Q: What is the target?

A: It is a response regulatory domain-containing protein from Candidatus Campbellbacteria, possibly just one domain of it. The binder is a nanobody, numbered sequentially along its chain.

Q: The target sequence is: MKKTILIIEDFAELLRLWKKLLSNEAFVLTAETLQQAEELFQRHKKEIDLIAVDGEVNGPVNNTVILIKKITEEFPSAKILAISGDDNNNKILINAGCGHSVTKPDTWKKIAELLA

The starting nanobody is: QVQLQESGGGLVQAGSSLRLACAATGSIADLLFVGWYRQAPGKQRGMVAIIMGPDKAYYADSVKGRFTISRDNAKNTVYLQMNSLKPEDTATYYCHALEEVRVGGKKMYVIYWGQGTQVTVSS

This is the structural model for those sequences.
């Protein structure tokens, strides 16, 4: 049974690449904005197996911390992967509730690993 | 302003090998990804092989086991070794890269494409 992932990243080309690389392993939901991310989370939260979230989505660094905290409060068993190009930013996202972290170049491989 | 220049394309018979090179005018060590896409006539441009990060390579299923991507950071060059070429590999091959940069503390993406090099594989 294919698992469902939500990937939250503001750059569409990167989302398309990640979706293409993961399409054989998962149903991939993508959000380019925090508003889309929250809408998809609320609609699909019982179906989502993994949430991969960039620390920065159309705003300042670590502007996804509020969303991460909301997900953790509403769905404490949620598996959340932090995506950042900076180790310090990843630590902030982990402190907000992410259980895993990855640098951006390794993201799709880490997602595949976590879904296995 | 980084520019990508492909070379090494040509007309070859099926079963032959070619090595494509993509030379960059700037550093490729910190690119988010770099790699090769191709477009056959009447088809959409599609990924062939990419390197993300230091050494993580990915390949399209149609070329896996036959093509090898590599890079030489000292020469700012990415290579595509193409072995066991098939007529279906006939396409224009494009070097493509993505860079994540910060300008004034904000994340920005810079997209690079080469002009392409033709590979034609006759039966």
């Amino acid at each position: 049974m294919k698992k469902t992932i939500l990937i939250i990243e503001d750059f569409a080309e990167l989302l398309r690449l990640w979706k293409k690389l993961l399409s054989n392993e998962a149903f991939v939901l993508t959000a380019e904005t925090l508003q889309q991310a929250e809408e998809l989370f609320q609609r699909h939260k019982k179906e989502i197996d993994l949430i991969a979230v960039d620390g920065e989505v159309n705003g300042p660094v670590n502007n996804t911390v509020i969303l991460i905290k909301k997900i953790t409060e509403e769905f404490p068993s949620a598996k959340i992967l932090a995506i950042s190009g900076d180790d310090n930013n990843n630590k902030i996202l982990i402190n907000a509730g992410c259980g895993h972290s990855v640098t951006k170049p390794d993201t799709w491989k880490k997602i595949a690993e976590l879904l296995a | 302003q980084v520019q990508l220049q492909e070379s090494g394309g040509g007309l070859v018979q099926a079963g032959s090998s070619l090595r494509l090179a993509c030379a960059a005018t700037g550093s490729i060590a910190d690119l988010l990804f770099v790699g090769w896409y191709r477009q056959a006539p009447g088809k959409q441009r599609g990924m062939v092989a990419i390197i993300m990060g230091p050494d993580k390579a990915y390949y399209a299923d149609s070329v896996k086991g036959r093509f090898t991507i590599s890079r030489d950071n000292a020469k700012n060059t990415v290579y595509l070794q193409m072995n066991s070429l098939k007529p279906e590999d006939t396409a224009t091959y494009y070097c493509h890269a993505l860079e994540e940069v910060r300008v004034g503390g904000k994340k920005m993406y810079v997209i690079y494409w080469g002009q392409g090099t033709q590979v034609t594989v006759s039966s």

Where is the site?

A: It takes in the target's helical residues Glu13, Leu14, Leu17, Lys20, Leu21 and Trp108, strand residues Glu9 and Asp54, and loop residues including Asp10, Phe11, Glu56, Lys104 and Pro105. All structures and effects on binding here are computed judgments about a modelled interface, not measurements.

Q: The first round is K107N. In CDR3, Lys107 forms salt bridges with the target's Glu9, Asp10 and Asp54 and hydrogen-bonds to its Glu56 backbone, while lying near its like-charged Lys104. Is it true that the edit would impair recognition?

A: True, recognition is predicted to suffer, and the baseline, the best design so far, stands. The variant cannot be placed reliably on the target. A short, neutral asparagine probably cannot replace a long, positive side chain in that acidic cluster.

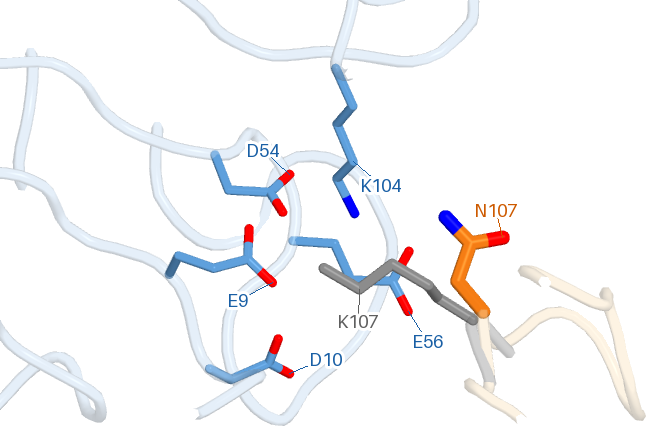
K107N is shown with the target's Glu9, Asp10, Asp54, Glu56 and Lys104, with the old side chain gray, the new one orange and target residues blue. Dashes in these pictures mark polar contacts in a single prediction; the text counts only contacts that most of the models share.

Q: Phe33 in CDR1 rests against the target's Leu17. Evaluate F33H: better binder, worse or equivalent?

A: Equivalent in the prediction, so Phe33 stays. Histidine also meets Leu17, suggesting that another flat ring can serve. Binder Tyr109 gains contact with target Leu14, while binder His96 loses its hydrogen bond to target Glu13.

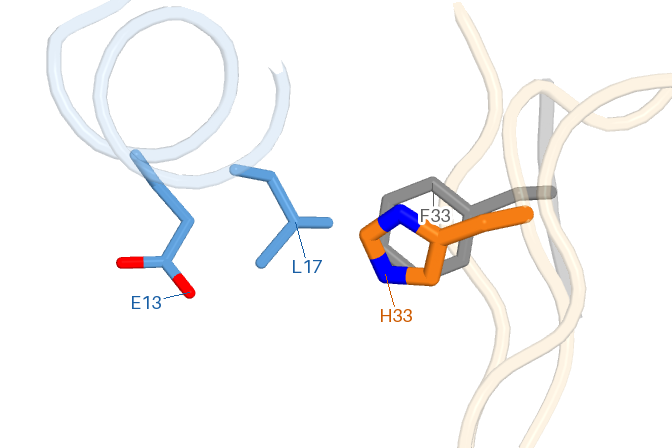
F33H is shown with the target's Glu13 and Leu17.

Q: Pro54 in CDR2 has no consistent target contact, and Ile111 in CDR3 lies against the target's Phe11. Do P54G and I111R together push affinity up or down?

A: Predicted affinity goes up, and both edits enter the baseline. Arg111 forms a salt bridge with target Glu13, while Gly54 only grazes target Asp106 and Lys109. Binder Tyr58 gains contact with target Leu17 and a hydrogen bond to Lys20, though the binder's Phe33 loosens and its His96 and Lys107 each lose a hydrogen bond. The new charge pair plausibly helps, but this round cannot separate the edits.

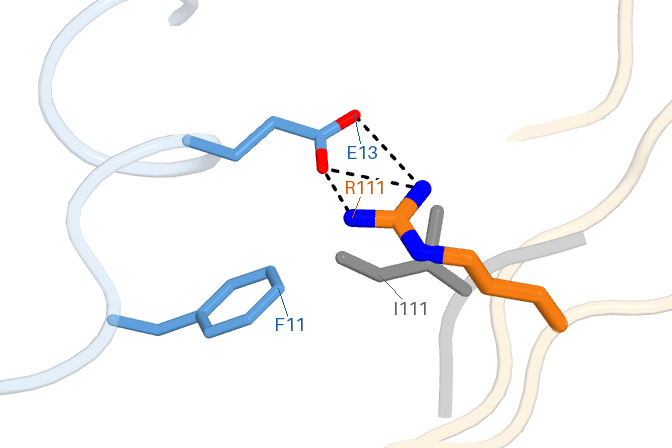
I111R is shown with the target's Phe11 and Glu13.

Q: In CDR1, Ala29 brushes the target's Pro105, and Phe33 now only skims its Glu13 and Leu17. Does a variant with A29S and F33D show enhanced affinity over the baseline?

A: No, modelled affinity is diminished, and neither edit is kept. Ser29 makes no lasting contact, and Asp33 hardly reaches Leu17. An acid may sit poorly between a leucine and a glutamate, although the serine could also contribute.

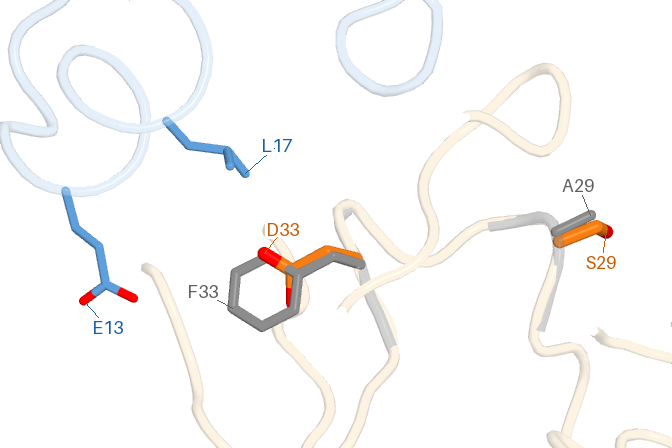
F33D and A29S are shown with the target's Glu13 and Leu17.

Q: Suppose I say that F33Y, at that same lightly engaged phenylalanine, would impair recognition. True?

A: Not true; recognition is expected to improve, and Tyr33 joins the baseline. It lies against target Leu17 and hydrogen-bonds to Glu13. Tyrosine seems to suit this mixed surface, offering a ring to the leucine and a hydroxyl, with more reach than histidine has, to the acid.

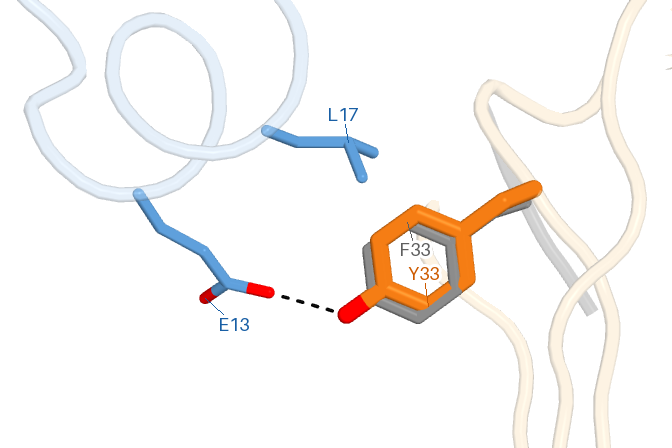
F33Y is shown with the target's Glu13 and Leu17.

Q: Leu31 in CDR1 makes only glancing contact with the target's Pro105. Is L31I better, worse or equivalent?

A: A worse binder, by prediction, so Leu31 remains. Isoleucine grazes Pro105 just as leucine does, leaving no explanation in the contacts.

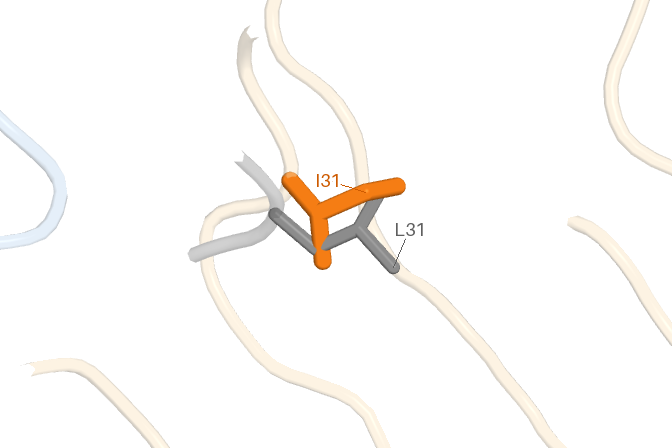
L31I is shown, with no target residue close enough to draw.

Q: Glu100 in CDR3 lies along the target's Lys104 and forms a salt bridge with it, but is also near the target's like-charged Asp54. Which way does E100V move affinity?

A: Down, in the model, and the edit is dropped. Valine still contacts Lys104 but cannot pair with its charge. Gains by the binder's Lys107, Tyr109 and Arg111 do not compensate. The salt bridge appears to be worth more than relief from repulsion by Asp54.

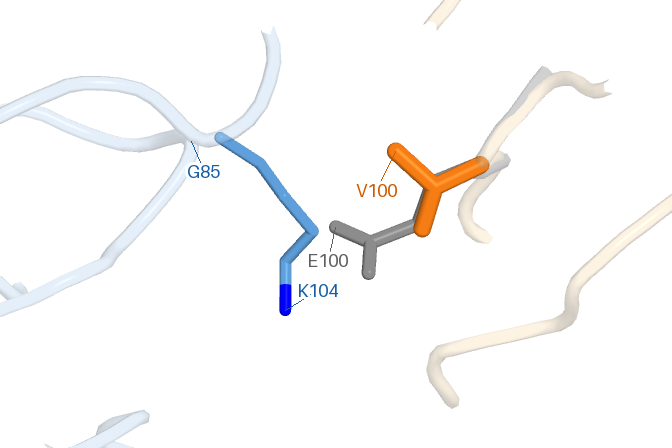
E100V is shown with the target's Gly85 and Lys104.

Q: Binder Tyr33 engages the target's Glu13 and Leu17, while Lys56 in CDR2 rests on the target's Leu21 and Trp108. Do Y33M and K56F together enhance affinity?

A: No, predicted affinity is greatly diminished, and the baseline is unchanged. Met33 loses the hydrogen bond and scarcely meets Leu17. Phe56 keeps the lysine's partners, but binder Met52 loses target Leu21. Removing tyrosine's ring and hydroxyl is a plausible cause, though neither edit is tested alone.

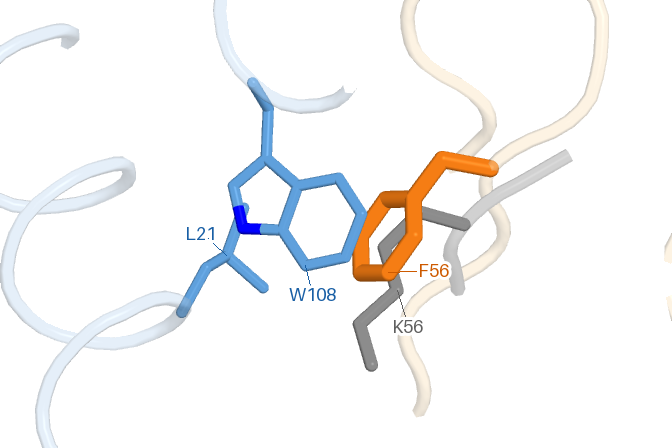
K56F is shown with the target's Leu21 and Trp108.

Q: Binder Arg111 has its salt bridge to the target's Glu13. Would R111V impair recognition?

A: It would, according to the prediction, so Arg111 stays. Valine has no stable target contact, and gains by the binder's Lys107 and Tyr109 do not make up for that. This single edit supports the idea that a long, positive side chain here is useful in its own right.

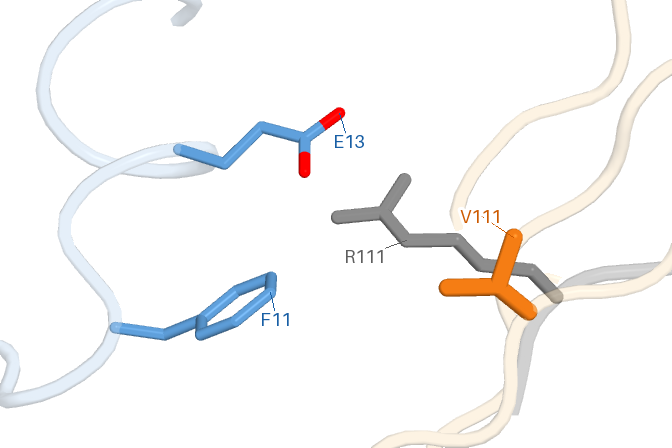
R111V is shown with the target's Phe11 and Glu13.

Q: Tyr58 in CDR2 sits against the target's Lys20 and Leu21. How do you rate Y58D?

A: As a better binder in the model, and it becomes the baseline. Asp58 keeps both contacts, adds target Leu17 and forms a salt bridge with Lys20. Binder Tyr33 also settles against target Glu13. At this edge of the hydrophobic patch, matching the lysine's charge seems more useful than a large ring.

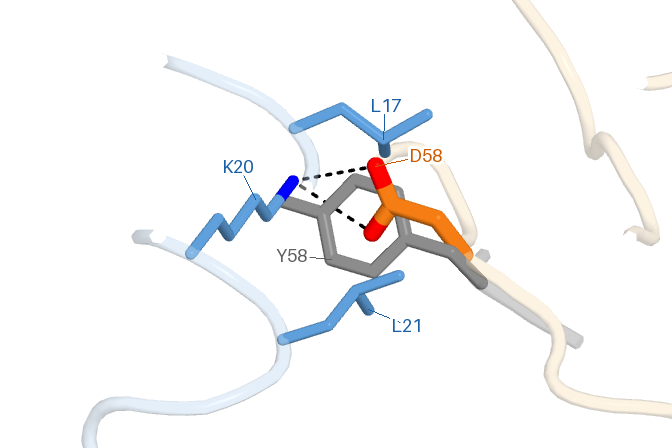
Y58D is shown with the target's Leu17, Lys20 and Leu21.

Q: Binder Gly54 lightly brushes the target's Trp108 and Lys109. In your opinion, does G54R raise or lower affinity?

A: It lowers computed affinity, so glycine stays. Arginine finds no regular partner. Binder Met52 gains target Trp18, but the binder's Leu32, Tyr33 and Asp58 lose close contact with the target's Leu14, Glu13 and Leu17, respectively. A large side chain may disturb how the loop sits.

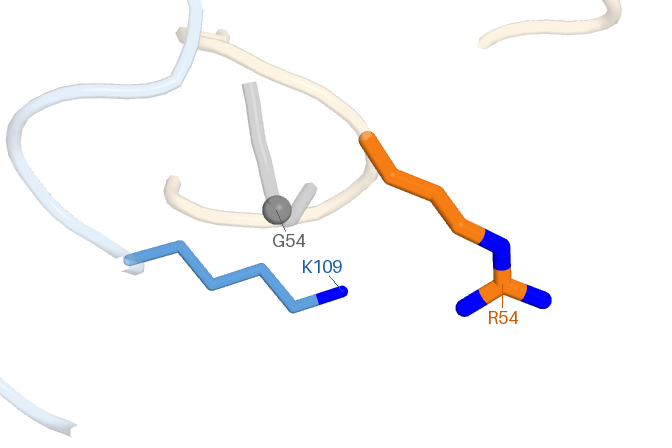
G54R is shown with the target's Lys109.

Q: Ala57 in CDR2 just reaches the target's Leu21. Does the A57K variant improve on the baseline's affinity?

A: No, it is predicted to bind less well and is set aside. Lysine likewise only skims Leu21, while binder Tyr33 fits less closely against target Glu13 and binder Asp58 loses target Leu17. The longer side chain seems to unsettle other contacts without adding its own.

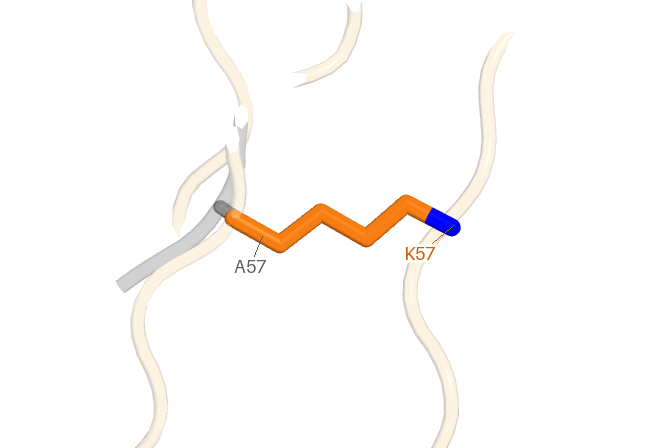
A57K is shown, with no target residue near enough to draw.

Q: Return to binder Gly54, beside the target's Trp108 and Lys109. True or false: G54E would impair recognition.

A: True, modelled recognition is impaired, and Gly54 stays. Glutamate makes no persistent contact, even with Lys109. Again binder Met52 gains target Trp18 and binder Tyr33 loosens against target Glu13. Since both charges fare worse, glycine's small size or backbone freedom is probably what matters.

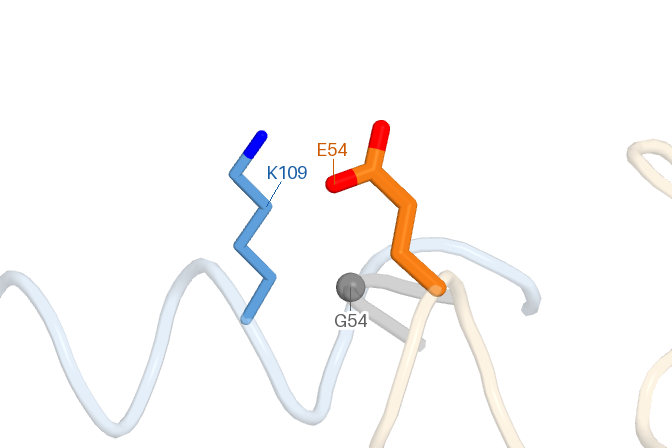
G54E is shown with the target's Lys109.

Q: Asp30 in CDR1 is in faint contact with the target's Pro105. What is your evaluation of D30S?

A: Predicted binding is equivalent, and the baseline keeps Asp30. Serine makes the same faint contact, although binder Tyr33 sits less snugly against target Glu13. The charge at this peripheral position appears to matter little.

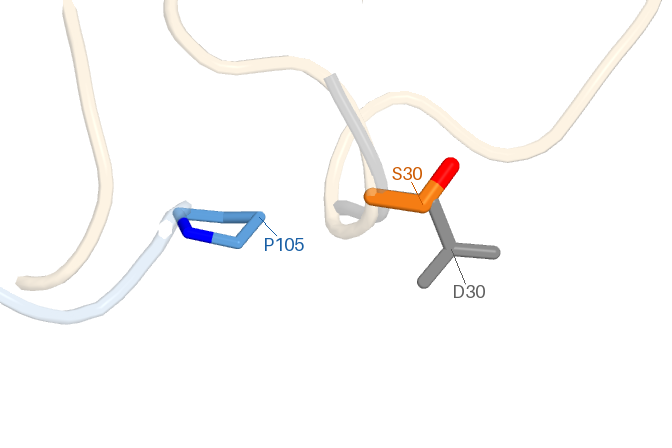
D30S is shown with the target's Pro105.

Q: Leu32 in CDR1 nestles against the target's Leu14, Lys104 and Pro105. Does L32I send affinity up or down?

A: Up, the prediction says, and Ile32 is carried forward. It keeps Leu14 and Lys104 but gives up Pro105, while binder Tyr109 gains target Leu14. Moving the side chain's branch nearer the backbone may let these hydrophobic groups fit together better.

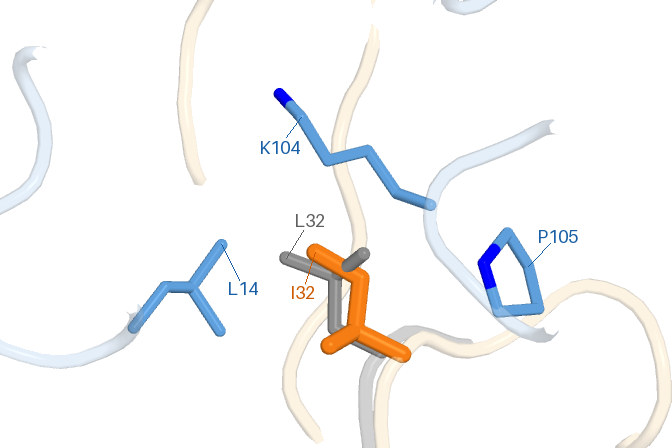
L32I is shown with the target's Leu14, Lys104 and Pro105.

Q: Gly53 in CDR2 forms a hydrogen bond from its backbone to that of the target's Pro105. Is affinity enhanced with G53M?

A: No, expected affinity is diminished, and the edit is not kept. Methionine lies against Pro105, but the hydrogen bond is gone. Having no side chain probably lets glycine bring the backbones close enough to pair.

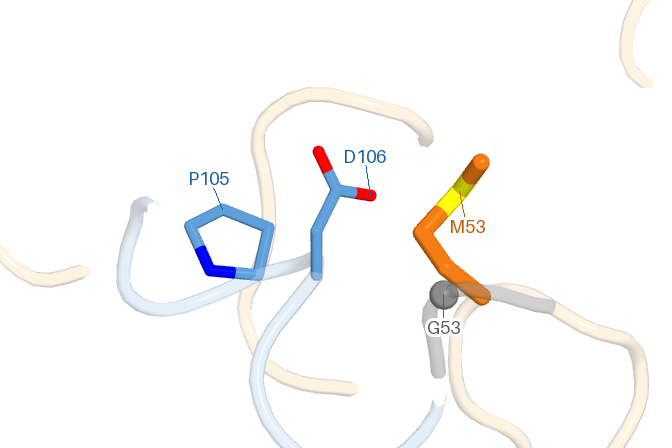
G53M is shown with the target's Pro105 and Asp106.

Q: Binder Glu100 still pairs with the target's Lys104, close to its Asp54. The claim is that E100G would impair recognition. True?

A: True in the prediction, so Glu100 remains. Glycine has no dependable target contact, and binder Lys107 trades close contact with target Glu56 for a backbone hydrogen bond. Valine and glycine both lack the salt bridge, which points to the charge as the useful feature.

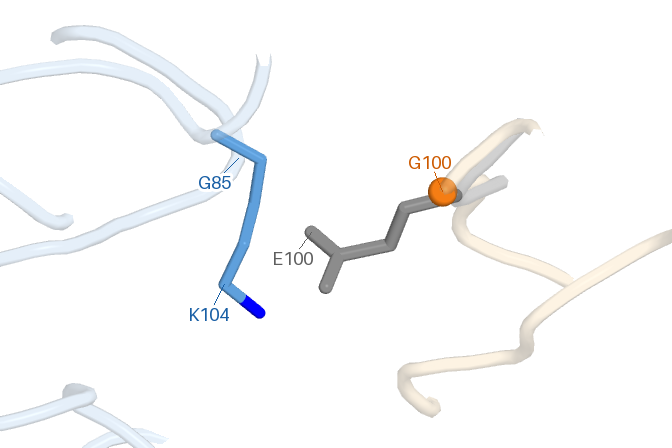
E100G is shown with the target's Gly85 and Lys104.

Q: Leu98 in CDR3 leans on the target's Phe11. Is L98I a better binder, a worse one or equivalent?

A: Worse, as modelled, and Leu98 stays. Isoleucine still meets Phe11, but binder Tyr109 loses target Leu14. The altered branching may shift that neighbor, so the swap favored at position 32 does not transfer here.

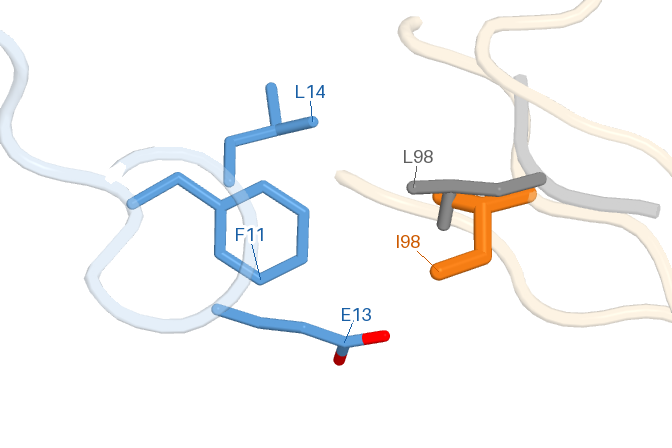
L98I is shown with the target's Phe11, Glu13 and Leu14.

Q: Which design is best overall?

A: The one carrying L32I, F33Y, P54G, Y58D and I111R. It is predicted to bind far better than the start, with a confidently modelled interface.

Its sequence is: QVQLQESGGGLVQAGSSLRLACAATGSIADLIYVGWYRQAPGKQRGMVAIIMGGDKADYADSVKGRFTISRDNAKNTVYLQMNSLKPEDTATYYCHALEEVRVGGKKMYVRYWGQGTQVTVSS

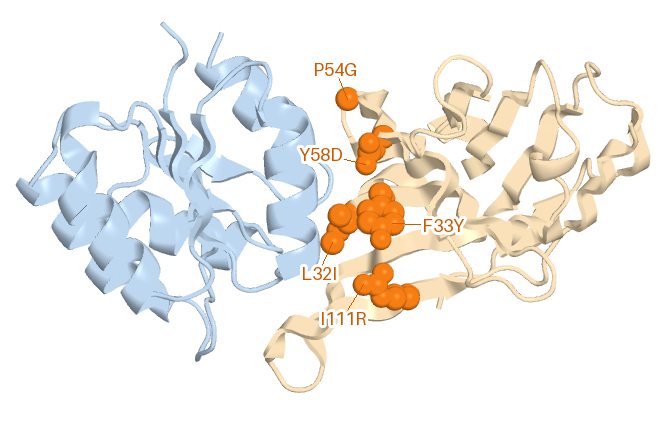
The whole final complex is shown with the target pale blue, the binder pale orange and side chains that differ from the start as orange spheres.

Q: What does this target want from a binder?

A: The predictions favor hydrophobic contact bordered by matched charges. The binder's Ile32, Ile50, Met52, Lys56 and Leu98 cover the target's Phe11, Leu14, Leu17, Leu21 and Trp108. Binder Tyr33 and Tyr109 combine ring contacts with hydrogen bonds, the former to target Glu13 and the latter to target Glu9 and Lys104.

Long, positive side chains are favored at binder position 107, facing the target's Glu9, Asp10 and Asp54, and at 111, facing Glu13. Binder Arg102 similarly pairs with target Glu56, though no round tests it. Acids are favored at binder positions 58 and 100, opposite the target's Lys20 and Lys104.

The predictions discourage removing those tested charge pairs, replacing the binder's glycines at 53 and 54 with large residues, or putting lysine at 57. They also warn against treating leucine and isoleucine as interchangeable, favoring isoleucine at binder position 32 but leucine at 31 and 98.